# Editing a minibinder against an Echinicola DUF1579 protein

The target was a DUF1579 family protein from Echinicola.

Target sequence: MRKIFAFALFWIMSGFAMGQNKADQAMEKLAFLEGDWSGIAKSRQGAGQLIELRQYEDVSFRLDGNMLLIEGKGYVEGSLKFNAVAVITYNQWQEKYEMMAWRGNGQRVDAYFKELGKDNFEWGFDIPQGGKMKYVLSINDSGQWHEVGEYSPNGEKWYPSFEMTLDKK

Starting minibinder: MSNSLDDPSDELLRDMARALMEGYVKKGKDPRDPNALELLRPKGFGPSEPNPELKAKQEKHLAEVAEEFLKQ

Structure prediction before any mutation:
Amino acid sequence: MRKIFAFALFWIMSGFAMGQNKADQAMEKLAFLEGDWSGIAKSRQGAGQLIELRQYEDVSFRLDGNMLLIEGKGYVEGSLKFNAVAVITYNQWQEKYEMMAWRGNGQRVDAYFKELGKDNFEWGFDIPQGGKMKYVLSINDSGQWHEVGEYSPNGEKWYPSFEMTLDKK
Amino acid sequence: MSNSLDDPSDELLRDMARALMEGYVKKGKDPRDPNALELLRPKGFGPSEPNPELKAKQEKHLAEVAEEFLKQ
Repeated sequence: MRKIFAFALFWIMSGFAMGQNKADQAMEKLAFLEGDWSGIAKSRQGAGQLIELRQYEDVSFRLDGNMLLIEGKGYVEGSLKFNAVAVITYNQWQEKYEMMAWRGNGQRVDAYFKELGKDNFEWGFDIPQGGKMKYVLSINDSGQWHEVGEYSPNGEKWYPSFEMTLDKK
Repeated sequence: MSNSLDDPSDELLRDMARALMEGYVKKGKDPRDPNALELLRPKGFGPSEPNPELKAKQEKHLAEVAEEFLKQ
């Protein structure tokens, strides 16, 4: 028991000294998202109405920093109308982030998640019947989490479907 | 193209219908297939509430675009 603990500590120190913490560095780039956020979201899906939500995004690191957990909740007039959970990790072998999300009905979505620049990320997924969703998040000049979602029926033309602007508490 | 999520213009609805039908035809589907209406189902992560007037406009645009592809 104690020998395994000492071995684990040695491994951590060796990885740190050799720059083996690519996954740690990649996850640290997501630290700007950590915290509790709230603000306004707007959504239009297909032939639907424009829906304005009071949106909350609760973001925390799990598994000793190796996973980012995001829970989003959107309310219309006090009623919960949107709930989703996402997790983000870094695959050091493939040198990319990986993202999984679940809709309020428990349906899972496997998504890509990639860096565009400092505090600026894109995520999205393919739709089984064809087309794609793309979301771009950033921190604006006021320090707000701003995110825009778009739909493409053909992967070439993109149409607005979502926007949110959140303040960190 | 609109920069907002306001009610879509007829031009945007038409453009979207054309892009959807183009992809449908490229997969070898018949533009007049009634199942083409499935192209208009909500696809995003957010909530969806019906808008009957907007839905009727989208269906009209999809049908008219289908006729355009059949004339080619």

All structures and effects on binding were computed with a model, and none was measured.

## Helix 3 and the central loop

Trial 1 made R32N/Q58M in the starting design, which was the first baseline. Binder R32 had no lasting target contact, and Q58, in helix 3, rested against target A47. Essentially no change in binding was predicted, so the edits were dropped. N32 also lacked a steady partner and M58 still met target A47, suggesting that neither edit disturbed anything important.

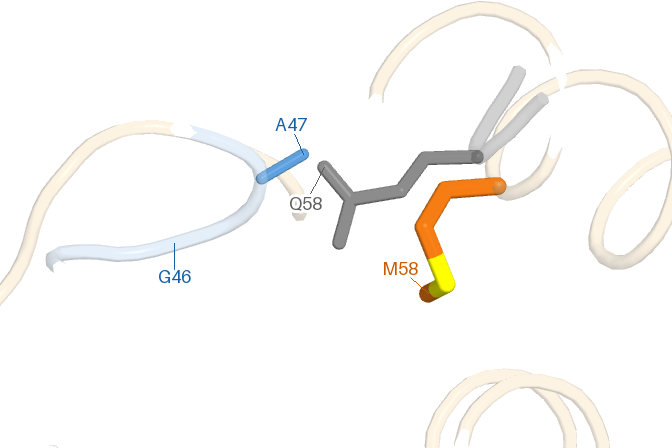
Q58M near target G46 and A47, with the old side chain gray, the new one orange and target residues blue. Here and below, any dashes link polar atoms that lie close in one sampled model; a bond that most other predictions lack is treated as absent in the text.

Trial 2 made K43R/G44V in the binder's central loop. K43 lay against target I127 and Y151, and the G44 backbone hydrogen-bonded to target Q45 and R103. The variant was predicted to perform worse than the baseline. The binder shifted, both new residues only grazed the target, and binder F45 lost target F82. Valine may have fitted poorly where glycine had been, though either edit could have been responsible.

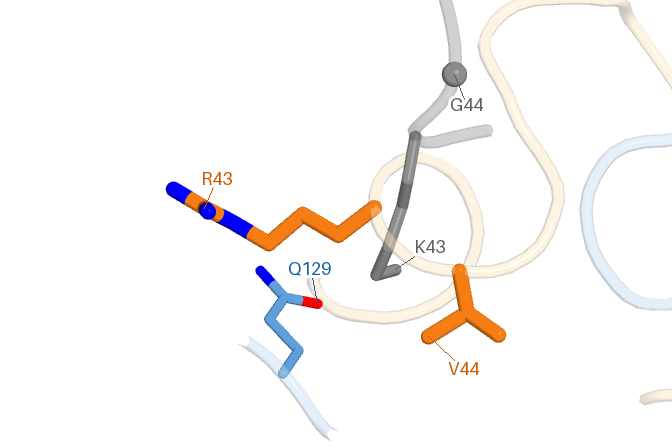
K43R/G44V near target Q129, with the old binder laid onto the new pose.

Trial 3 made G46A, adding a methyl group to a loop residue that brushed target S43, Q45 and F82. The modelled interface was plausibly less stable, and the binder could not be placed reliably. Glycine permits backbone angles that alanine disfavors, which may have mattered in this loop.

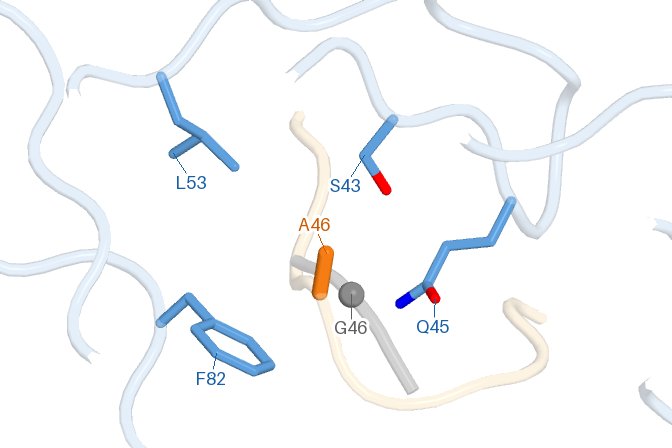
G46A with target S43, Q45, L53 and F82.

## The helices and their neighboring loops

Trial 4 made A19I/L40V. Binder A19, in helix 1, sat against target P153, while L40, in helix 2, had no regular partner. The predicted interaction was undermined, with no dependable pose. Isoleucine may have been too bulky beside the proline, but L40V could also have unsettled its helix.

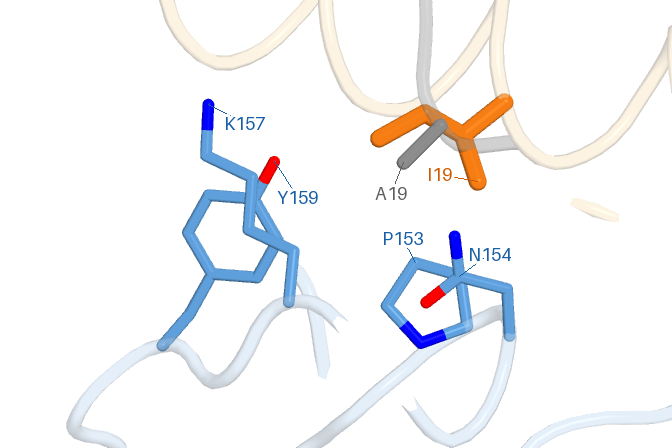
A19I with target P153, N154, K157 and Y159.

Trial 5 made P8L/G44T. Binder P8, in the N-terminal loop, touched target R44, and G44 made its backbone bonds to target Q45 and R103. Predicted binding fell sharply, and no clear pose emerged. Threonine branches close to the backbone as valine does, so it might have strained the central loop, although the loss of proline was not tested separately.

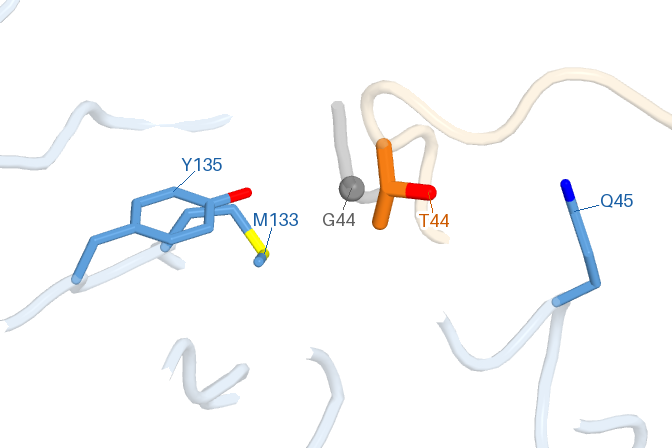
G44T with target Q45, M133 and Y135.

Trial 6 made K43R/Q58M, replacing the lysine beside target I127 and Y151 and the glutamine beside target A47. The variant was predicted to be on par with the baseline and was not kept. R43 retained contact with target I127, while M58 only skimmed A47. Arginine's apparent tolerance pointed to G44V as the likelier problem in trial 2.

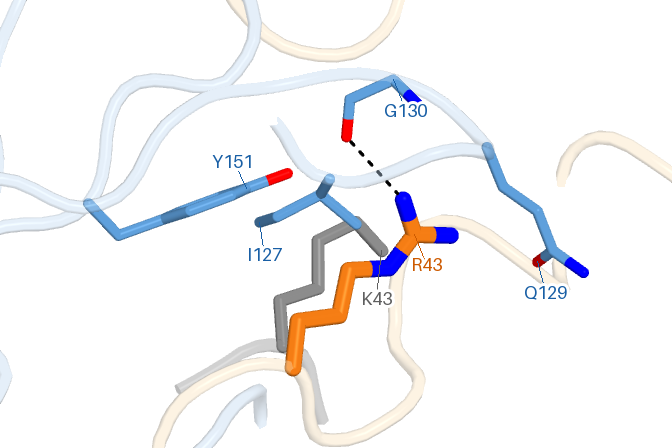
K43R with target I127, Q129, G130 and Y151.

Trial 7 made Q58M alone, at the contact with target A47. The computed interface was plausibly as stable as before, and the baseline stood. Methionine kept that contact, which apparently did not need glutamine's amide.

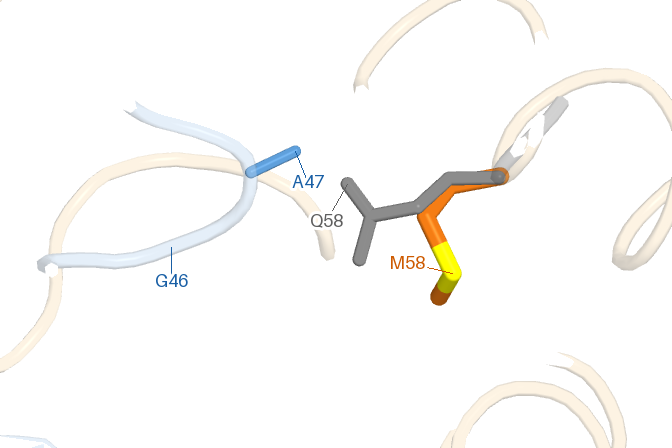
Q58M with target G46 and A47.

Trial 8 made D15T/L54F. Binder D15, in helix 1, formed a salt bridge with target K157 and a hydrogen bond with Y159; binder L54, in helix 3, leaned on target A47. The predicted interaction weakened, and the pose became uncertain. Losing the charge or crowding the target loop with a ring could each have explained it.

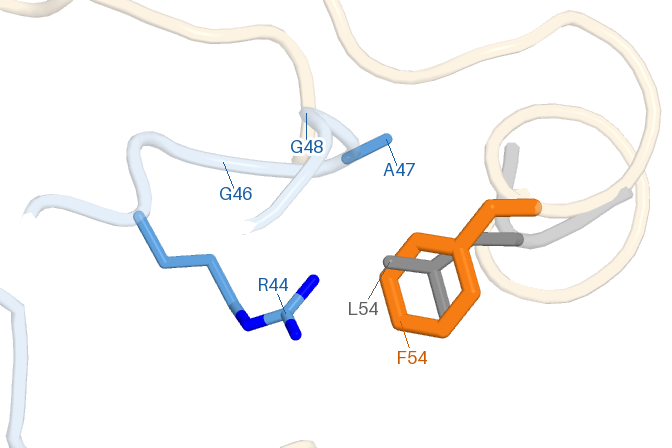
L54F with target R44, G46, A47 and G48, the variant laid onto the earlier design's pose.

## The N-terminal loop and other flanking contacts

Trial 9 made D7E, lengthening an acid that formed a salt bridge with target R44. Predicted binding was about unchanged, and D7 stayed. E7 scarcely reached the arginine, so that salt bridge probably contributed little.

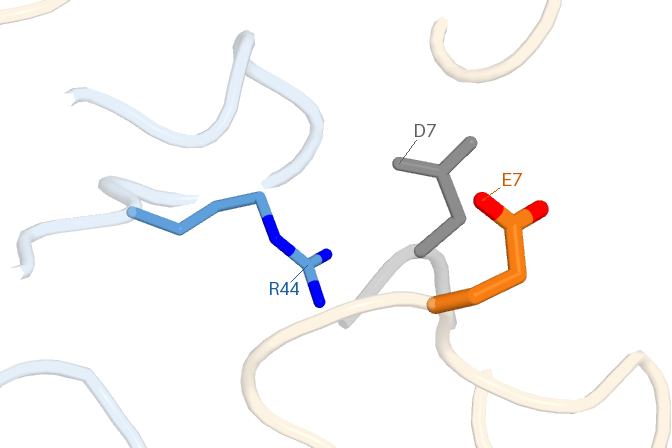
D7E with target R44.

Trial 10 made K27T/N51M. Binder K27, in helix 1, hydrogen-bonded to the backbone of target Q129, and loop residue N51 nestled against target G48 and Q49. The variant was predicted to perform far worse than the baseline. Without a trustworthy pose, the contacts could not show which edit mattered or why.

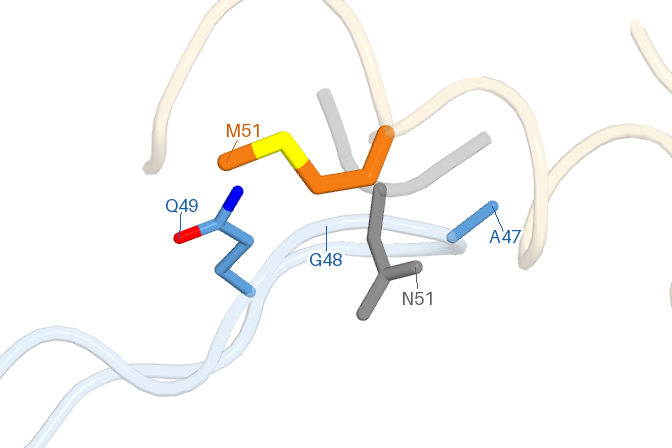
N51M with target A47, G48 and Q49, the variant laid onto the earlier design's pose.

Trial 11 made L5E/D6Q. Binder L5 touched target K42, P160, S161 and F162 and made a backbone hydrogen bond to target R44, which binder D6 only brushed. The modelled interface was plausibly more stable, and this variant became the baseline.

E5 gave up the leucine's packing, but the Q6 backbone bonded to target R44 and to the backbone of L50. Binder D7 traded its salt bridge for a hydrogen bond to target Q49, and binder P8 moved onto target G48. This rearrangement of the N-terminal loop probably drove the gain, though neither edit could be credited alone.

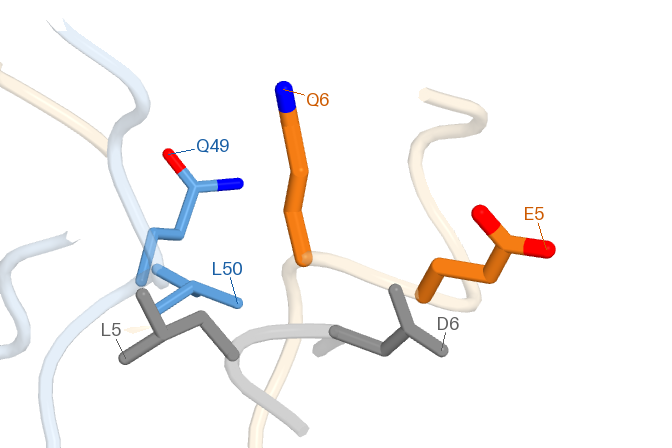
L5E/D6Q near target Q49 and L50, with the old binder laid onto the new pose.

## Helix 1 at target Y159

Trial 12 made D15E in the new baseline. D15 paired with target K157, and both hydrogen-bonded to and lay against target Y159. Predicted binding dropped steeply. E15 lost the salt bridge and hydrogen bond, keeping only a faint touch on the tyrosine. Since the charge was unchanged, aspartate's shorter reach seemed to be what suited this site.

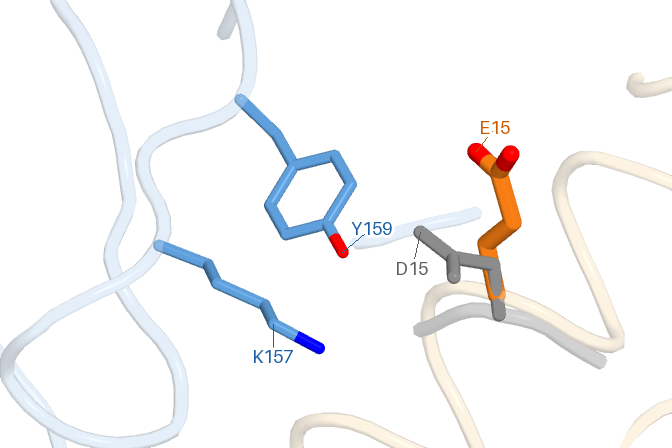
D15E with target K157 and Y159.

## The central and N-terminal loops

Trial 13 made K43R alone. K43 contacted target I127 and Y151, and its backbone bonded to target Q45. The variant was predicted to match the baseline, so lysine stayed. R43 kept target I127 and hydrogen-bonded to target Q129 and, through its backbone, R103. Either long, positively charged side chain apparently served.

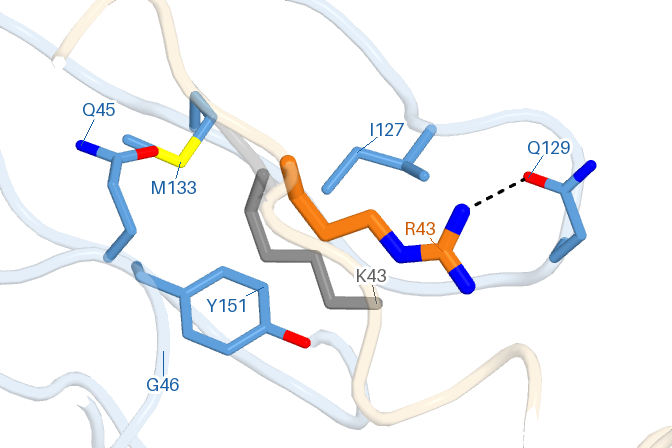
K43R with target Q45, G46, I127, Q129, M133 and Y151.

Trial 14 made Q6D/F45Y. The Q6 backbone bonded to target R44 and L50, and F45 filled a pocket of target F82, A84, A101, R103, V109, W123 and F125. The predicted interface was plausibly less stable. D6 kept both backbone bonds, whereas Y45 left much of the pocket, hydrogen-bonding to target R103 and lying against it, F125 and I127. The cost of burying a hydroxyl in a mostly nonpolar pocket was the likelier cause, although F45Y was not isolated.

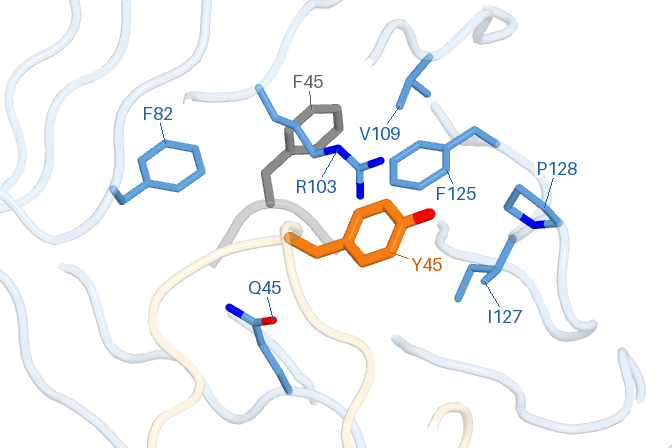
F45Y with target Q45, F82, R103, V109, F125, I127 and P128.

Trial 15 made G44V alone, at the glycine bonded to target Q45 and R103. The predicted interaction was undermined. V44 held no lasting contact, the binder shifted, and binder M16 and L20 lost target Y159 and P153 respectively. As in trials 2 and 5, a branched side chain seemed incompatible with the loop's bound shape.

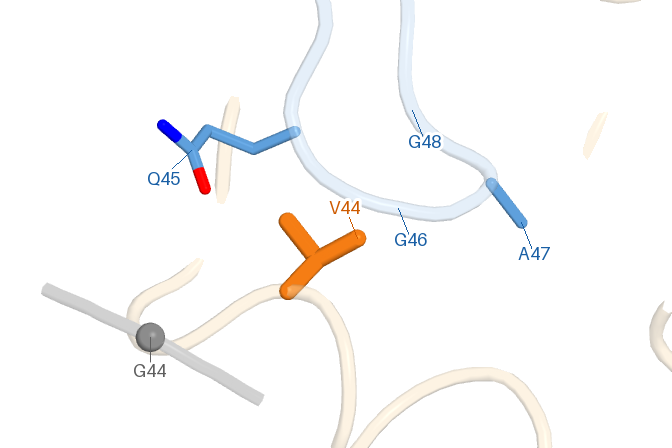
G44V near target Q45, G46, A47 and G48, with the old binder laid onto the new pose.

Trial 16 made P8D/K43E. Binder P8 rested on target A47 and G48, while K43 touched target I127 and Y151 and bonded to Q45. Predicted binding decreased greatly, leaving no reliable pose. Either the lost rigidity of proline or the charge reversal at position 43 might have been responsible.

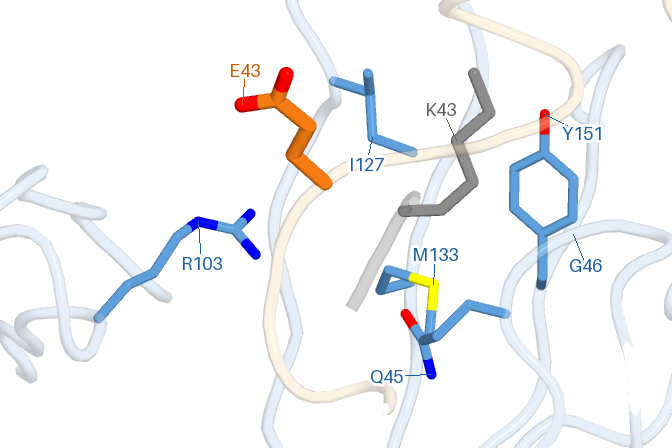
K43E with target Q45, G46, R103, I127, M133 and Y151, the variant laid onto the earlier design's pose.

Trial 17 made E5V, replacing a glutamate that only grazed target R44 and L50. The variant was predicted to outperform the baseline and replaced it. V5 settled against target Q49, and binder S4 gained a backbone-to-backbone bond with target E52. The binder's F45 backbone regained a bond to target Y135, while G44 lost its bond to target Q45. Valine favors extended backbones, which may have helped the N-terminus pair with the target strand.

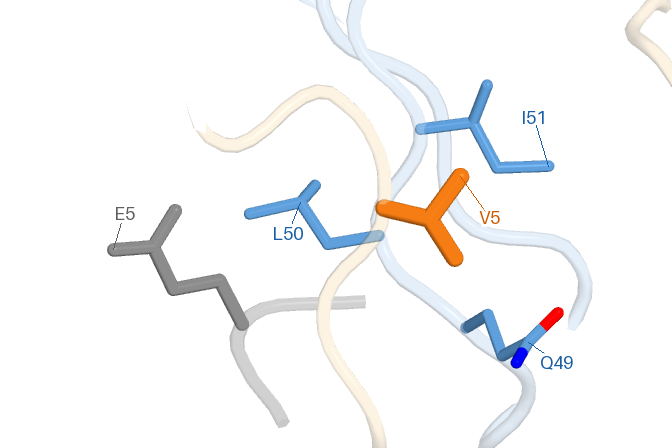
E5V near target Q49, L50 and I51, with the old binder laid onto the new pose.

## The whole interface

The best design came from trial 17. It differed from the start only by L5V/D6Q, yet was predicted to bind far better.

Best design: MSNSVQDPSDELLRDMARALMEGYVKKGKDPRDPNALELLRPKGFGPSEPNPELKAKQEKHLAEVAEEFLKQ

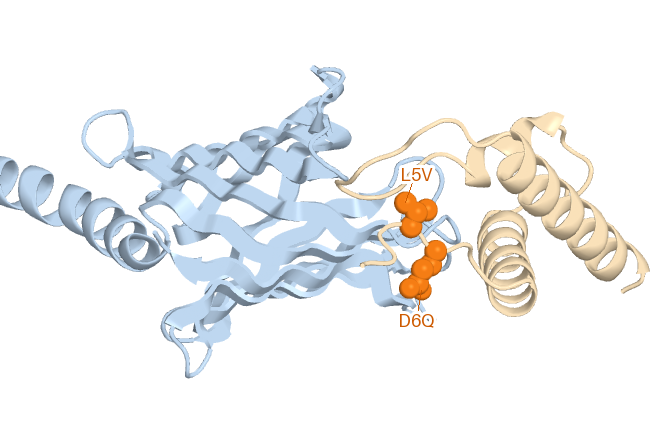
The final complex, with the target pale blue, the binder pale orange and side chains that differ from the start as orange spheres.

The predictions favored a central loop that placed phenylalanine at binder position 45 in the target's largely hydrophobic pocket, flanked by glycines at 44 and 46, with lysine or arginine at 43. On helix 1 they favored aspartate at 15 against target Y159, with binder L12, M16, A19 and L20 supplying nonpolar packing around target Y151, P153 and Y159. At the N-terminus they favored V5 and Q6, in a segment whose backbone paired with target L50 and E52. Binder positions 7, 32 and 58 tolerated the edits tried.

The clearest things to avoid, by these predictions, were replacing either flanking glycine and lengthening D15. Tyrosine at 45, an acid at 43, extra bulk at 19 or 54, loss of P8, and K27T or N51M also appeared in variants predicted to bind worse, but only in paired edits, so their individual costs remained uncertain.